The target is rubrerythrin, a bacterial protein.

Target sequence: MPIVFNAAEAFEMAQQIERNGARFYRKAADSNPAEASFLRQLADQEDEHLATFTELKNALPDRASESTAHDPDGEGSLYLQAIASGYVFDPKRDPSAILAGNETFQQIATTAIGLEKDSIVFYSGLKIVTLQQLGRDKLDLIIAEELQHIAWLSQKLDSK

Starting minibinder sequence: SRAKELYDELIKIVKENESPDEIYDAFMEKFDEFLLEKFEDPDDFDFRDPESYEKFNPEELEELNIFLRVFVLFFFLDKDEILYLLKIFKDAQ

Computed backbone of the complex, before any changes:
Amino acid sequence: MPIVFNAAEAFEMAQQIERNGARFYRKAADSNPAEASFLRQLADQEDEHLATFTELKNALPDRASESTAHDPDGEGSLYLQAIASGYVFDPKRDPSAILAGNETFQQIATTAIGLEKDSIVFYSGLKIVTLQQLGRDKLDLIIAEELQHIAWLSQKLDSK
Amino acid sequence: SRAKELYDELIKIVKENESPDEIYDAFMEKFDEFLLEKFEDPDDFDFRDPESYEKFNPEELEELNIFLRVFVLFFFLDKDEILYLLKIFKDAQ
Repeated sequence: MPIVFNAAEAFEMAQQIERNGARFYRKAADSNPAEASFLRQLADQEDEHLATFTELKNALPDRASESTAHDPDGEGSLYLQAIASGYVFDPKRDPSAILAGNETFQQIATTAIGLEKDSIVFYSGLKIVTLQQLGRDKLDLIIAEELQHIAWLSQKLDSK
Repeated sequence: SRAKELYDELIKIVKENESPDEIYDAFMEKFDEFLLEKFEDPDDFDFRDPESYEKFNPEELEELNIFLRVFVLFFFLDKDEILYLLKIFKDAQ
């Protein structure tokens, strides 16, 4: 059955992804004193992204049912839902819930890199429902920052 | 690693095919070959069904995640954007 989803729902999923990411990084920081400042910095950047997605959602026209104007067969909507399920990505699943509190930094960073890859894939698709150029520009900046998170995490793994 | 080898194969598929349809067809052929290791028919894999994922060990799940991420990217990004992300994702593997 096709899953119909609009711009407001897509931005709500983005907000939940960022909320979950910030919670994950802060929980990881609580159990990793040596890297706590770095992990909290990542969490703070996730909070900034949450604020941006909140602004984008609030800027949507009231009652605009944005059936995907660039998605005539509904296929993009279905694939965004594919990201949202299974092992690839589930915005309903809280990744901080998998942290027992005794993980090594290597385990945390490996998990975080996977989550960042999933975020980037989801946000790449979110541009379809982001009709204003300013909103797409903000998404490009967020994607660039998530790529920077991957680079920082990878660098710290290599130095260990 | 097997994951880095898969990235190399997918990058090659994206580089060596001229049109989006040809790239998608070559990608799906590779993905179907992977799914046939666990399913009698690739269409028996259901990304929404947790039981479909239970057939894979951790290394295979890592490869499956790569396939699923790239699968989604084909619907949103052009060839150059996909290659850019694939290289970064591979380097972070």

Every structure and binding outcome here is a computational prediction, and none has been measured.

The starting binder is the first reference, the design to beat. Its R69 forms a salt bridge with target D118, hydrogen-bonds to the G114 backbone and lies against K117 and V121. Its V72 touches target V121, and its F75 touches E75. So, R to A at position 69, V to I at 72 and F to Y at 75: good idea or bad idea for binding?

Bad idea; predicted binding drops, and the reference stays. The pose shifts, with A69 touching only target V121, I72 meeting Y79 and I128, and Y75 meeting I128. Losing arginine's polar contacts may contribute, though the mutations are not tested separately.

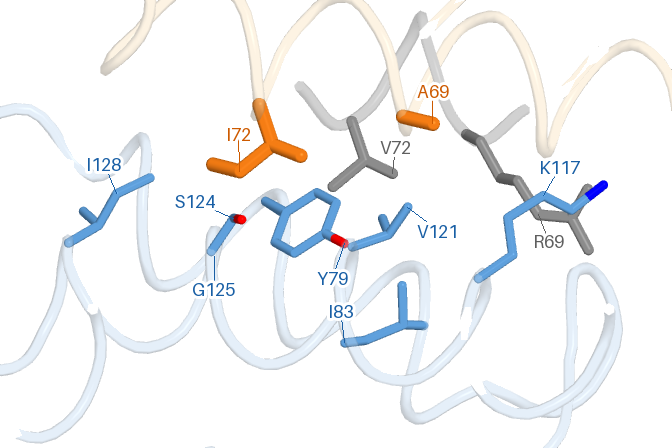
V to I at 72 and R to A at 69 near target Y79, K117, V121 and I128, with old side chains gray, new ones orange and target residues blue. Dashes in these pictures mark polar contacts in a single prediction; the text goes by what most predictions agree on, which may be fewer bonds.

Binder Y7 grazes target K117, F75 rests on E75, and L77 on S124. Does combining Y to I at position 7, F to L at 75 and L to V at 77 improve binding, or is it a liability?

It's a large predicted liability, and the reference stays. No reliable pose emerges. Each side chain shrinks, which may leave the surfaces poorly matched.

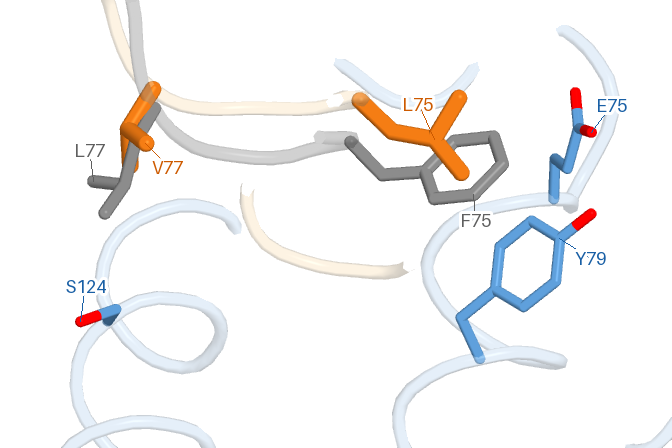
F to L at 75 and L to V at 77, overlaid on the reference pose near target E75, Y79 and S124.

Binder F75 touches target E75, while F76 nestles among G76, L80, G125 and I128. Binder F89 lies against target K117 and I120, its backbone hydrogen-bonding to K117. How would you characterise F to Y at positions 75 and 76, plus F to V at 89?

Very unfavourable: modelled binding suffers, no dependable pose is found, and the reference stays. Possibly the hydroxyl at 76 suits its nonpolar surroundings poorly, or valine is too short at 89.

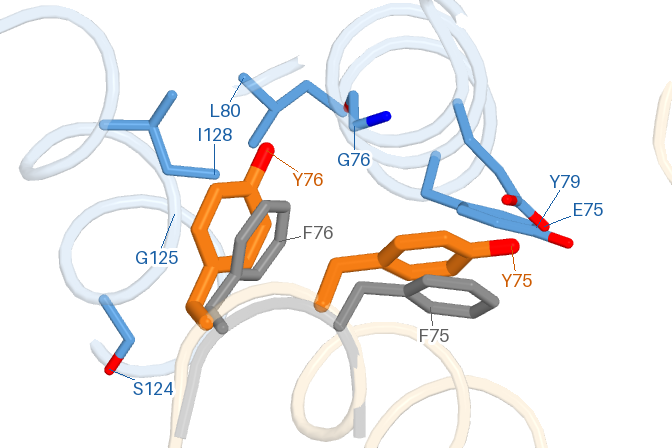
F to Y at 76 and 75, overlaid on the reference pose near target E75, G76, L80, G125 and I128.

Binder N65 only brushes target Y87. How would binding shift with N to K at position 65?

It is predicted to strengthen, and this variant becomes the reference. K65 merely skims target V88, so the contacts do not explain the gain.

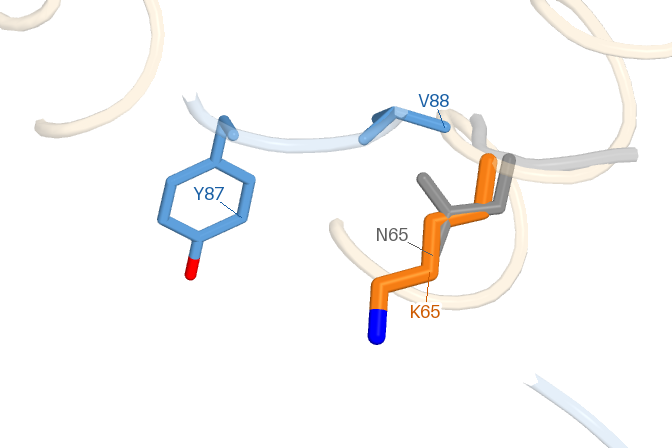
N to K at 65 near target Y87 and V88.

Binder V72 now touches target Y79 and V121, L77 touches S124, and F89 lies on K117 and I120. Is a variant with V to M at position 72, L to H at 77 and F to W at 89 predicted to bind more strongly?

No, it appears to bind far more weakly, with no trustworthy pose, and is dropped. Bulkier side chains at 72 and 89 may crowd the target's helices.

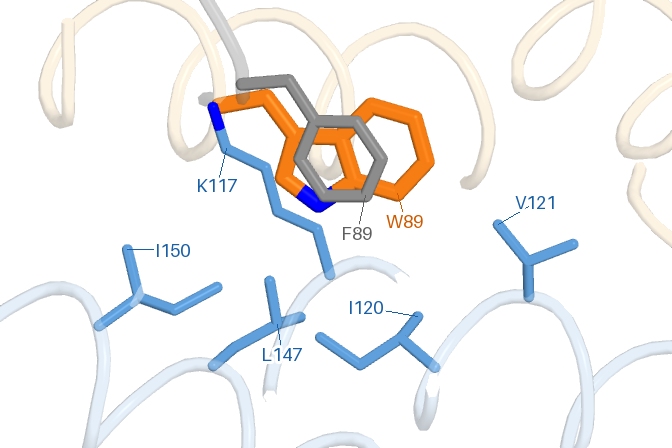
F to W at 89 near target K117, I120, V121, L147 and I150.

Binder L68 touches the target's F89, binder F71 has no consistent partner, and A92 grazes target I113, K117, I150 and S154. L to G at position 68, F to Y at 71 and A to E at 92: good idea or bad idea?

Bad idea; predicted binding falls sharply, the pose becomes uncertain, and the reference stays. Glycine may loosen the binder's helix, and glutamate may sit badly beside the target's isoleucines.

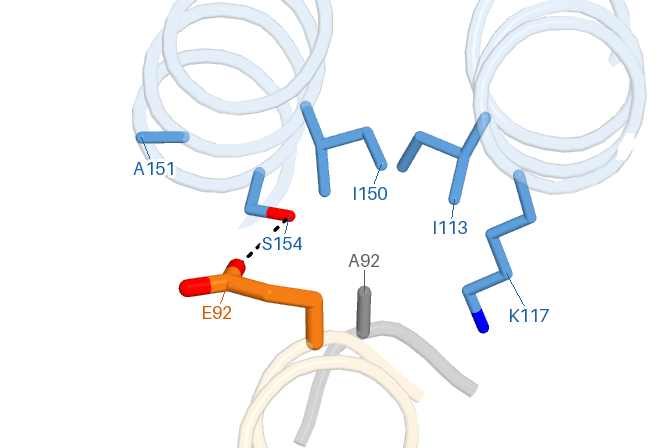
A to E at 92 near target I113, K117, I150 and S154.

Binder L68 still touches target F89. Binder R69 pairs with target D118 but also lies near the positively charged K117. Does L to H at position 68 with R to Y at 69 improve binding, or is it a liability?

It improves predicted binding, and both mutations join the reference. H68 meets target V88, while Y69 lies against K117, D118 and V121 and hydrogen-bonds to D118. Binder K65 now forms a salt bridge with D118, and binder V72 and F75 gain contacts with target I83 and Y79, respectively. Tyrosine plausibly relieves repulsion from K117 while keeping a polar link, though this step cannot separate its effect from histidine's.

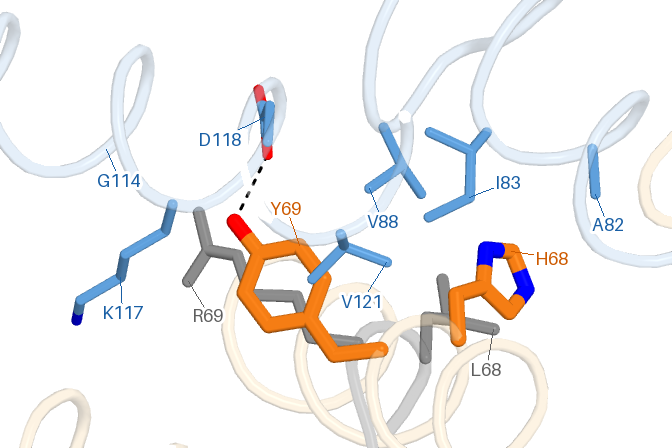
R to Y at 69 and L to H at 68 near target V88, K117, D118 and V121.

Binder L64 grazes target V88, K65 touches V88 and pairs with D118, and F89 covers K117, I120 and V121. How would you characterise L to G at position 64, K to R at 65 and F to L at 89?

Very unfavourable: computed binding suffers, no convincing pose remains, and the reference stays. A helix weakened by glycine or the missing ring at 89 could be responsible.

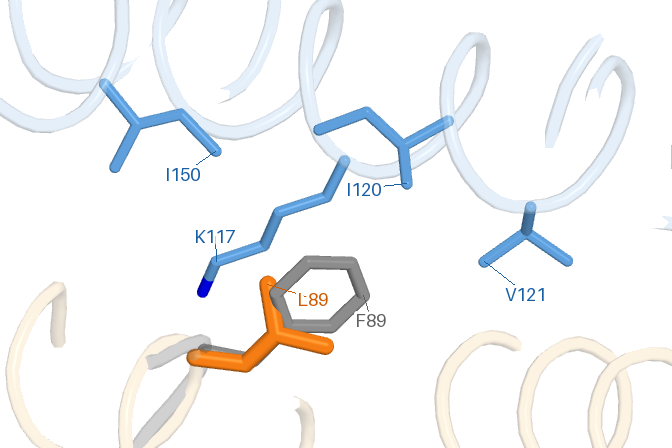
F to L at 89, overlaid on the reference pose near target K117, I120, V121 and I150.

In a binder loop, F47 touches target A82 and R48 brushes M1. In a binder helix, L85 rests on target I120 and L147. How would binding shift with F to P at position 47, R to L at 48 and L to I at 85?

It is predicted to strengthen, and all three mutations enter the reference. P47 meets target L78 and Y79, L48 settles against L78, Q81, A82 and Y87, and I85 keeps leucine's partners. Elsewhere, binder H68 reaches target Y79 and L77 reaches K127, while the recent V72 and F75 contacts disappear and binder E81 nears the similarly charged target D140. The loop's broader nonpolar packing is a likely reason, though no mutation is isolated.

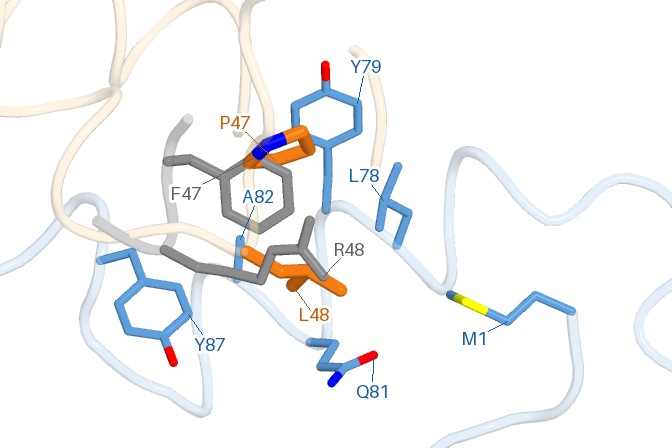
R to L at 48 and F to P at 47 near target L78, Y79, Q81, A82 and Y87.

Binder Y69 hydrogen-bonds to target D118, and binder F89 spans target K117, I120, V121 and I150. Is a variant with Y to W at position 69 and F to V at 89 predicted to bind more strongly?

No, it appears far weaker, lacks a reliable pose and is discarded. Tryptophan has no hydroxyl to offer D118, and valine probably leaves a gap.

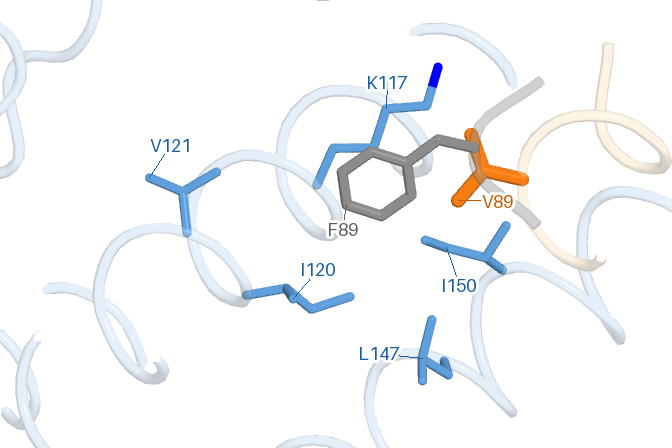
F to V at 89 near target K117, I120, V121, L147 and I150.

Binder P50 rests on target Y87. P to K at position 50: good idea or bad idea?

Neither, really. Predicted binding holds about steady, and the reference keeps proline. K50 still touches target Y87, while binder F31 and F71 gain contacts with target Y79 and E75, respectively. Either side chain seems able to offer Y87 a hydrocarbon surface.

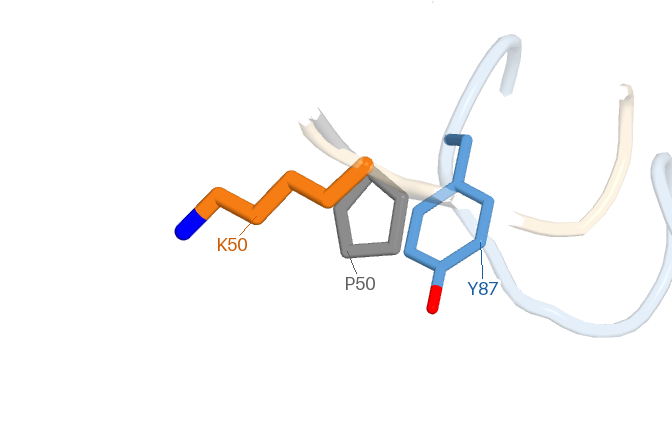
P to K at 50 beside target Y87.

Binder K65 touches target V88 and F89 and pairs with D118, which also accepts a hydrogen bond from binder Y69. Does K to R at position 65 with Y to F at 69 improve binding, or is it a liability?

It's a large predicted liability, so the reference stays. R65 keeps the salt bridge and hydrogen-bonds to the target G114 backbone, but leaves V88 and F89. F69 keeps target K117 and V121 but loses D118. Binder P47 and V72 also lose contacts. A salt bridge apparently cannot make up for the missing packing and hydroxyl.

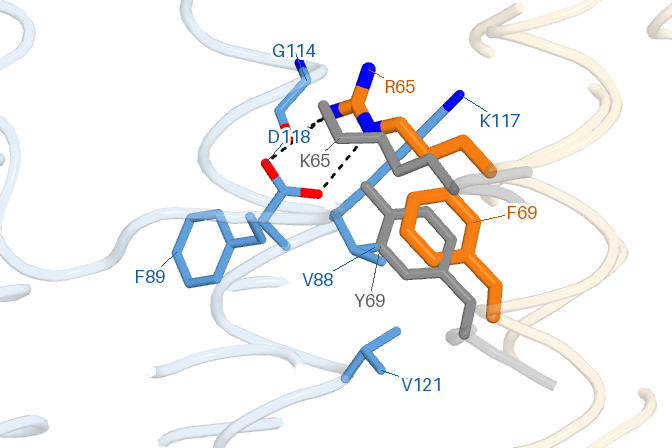
Y to F at 69 and K to R at 65 near target V88, F89, K117, D118 and V121.

Binder K65 links target V88, F89 and D118, F71 touches Y79, and I85 touches I120 and L147. How would you characterise K to N at position 65, F to L at 71 and I to M at 85?

Very unfavourable: modelled binding suffers, and the reference stays. L71 and M85 keep the same partners, but N65 retains only target V88, and binder L77 leaves target K127. The lost salt bridge is a plausible cause, and lysine also beat asparagine when tested alone.

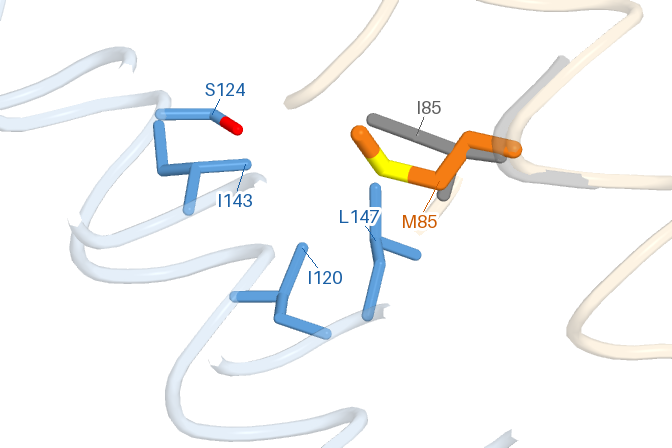
I to M at 85 near target I120, S124, I143 and L147.

Binder L48 lies among target L78, Q81, A82 and Y87, while binder I85 and F89 share the surface around target I120. How would binding shift with L to R at position 48, I to Y at 85 and F to K at 89?

It is predicted to weaken greatly, with no credible pose, and the reference stays. Charges now face largely nonpolar patches, and K89 may be repelled by target K117.

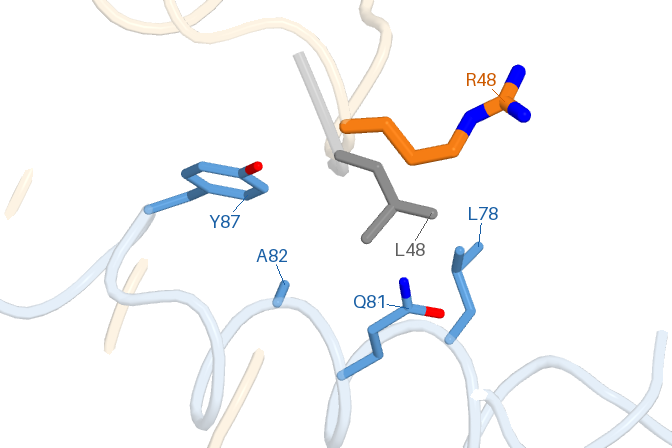
L to R at 48, overlaid on the reference pose near target L78, Q81, A82 and Y87.

Binder K65 pairs with target D118, H68 touches Y79 and V88, and F71 touches Y79. Is a variant with K to W at position 65, H to L at 68 and F to H at 71 predicted to bind more strongly?

No, it appears far weaker and is set aside. W65 keeps only target V88, L68 and H71 touch just Y79, and binder I85 loses target I120. Giving up the salt bridge probably contributes again.

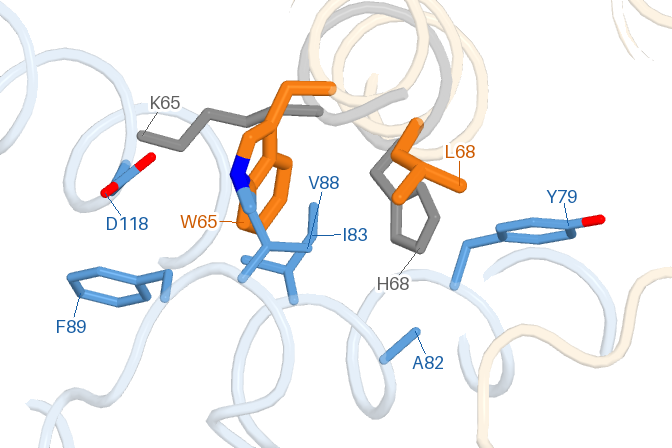
H to L at 68 and K to W at 65 near target Y79, V88, F89 and D118.

The best design overall carries P47, L48, K65, H68, Y69 and I85. It is predicted to bind far better than the start, with a confidently modelled interface.

Final sequence: SRAKELYDELIKIVKENESPDEIYDAFMEKFDEFLLEKFEDPDDFDPLDPESYEKFNPEELEELKIFHYVFVLFFFLDKDEILYILKIFKDAQ

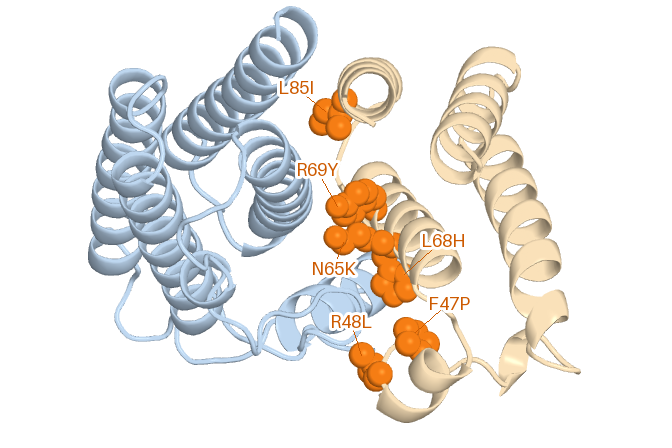
The final complex, with the target pale blue, the binder pale orange and side chains that differ from the start as orange spheres.

The predictions favour a binder that covers this target's nonpolar patches and supplies polar partners for its D118. On the binder, that means lysine at 65 for the salt bridge and tyrosine at 69 for the hydrogen bond. They also favour proline at 47 and leucine at 48 near target L78 and A82, with histidine at 68 against Y79 and V88. Hydrophobic binder residues carry much of the rest: V72 on target Y79, L80 and V121, F76 by G125 and I128, I85 on I120 and L147, and F89 across K117, I120, V121 and I150. Binder position 50 accepts proline or lysine.

The predictions argue against replacing binder F89, giving up either link to target D118, putting glycine in the helix at 64 or 68, and placing charges against nonpolar patches. These warnings come from combined mutations, so each individual cause remains an inference.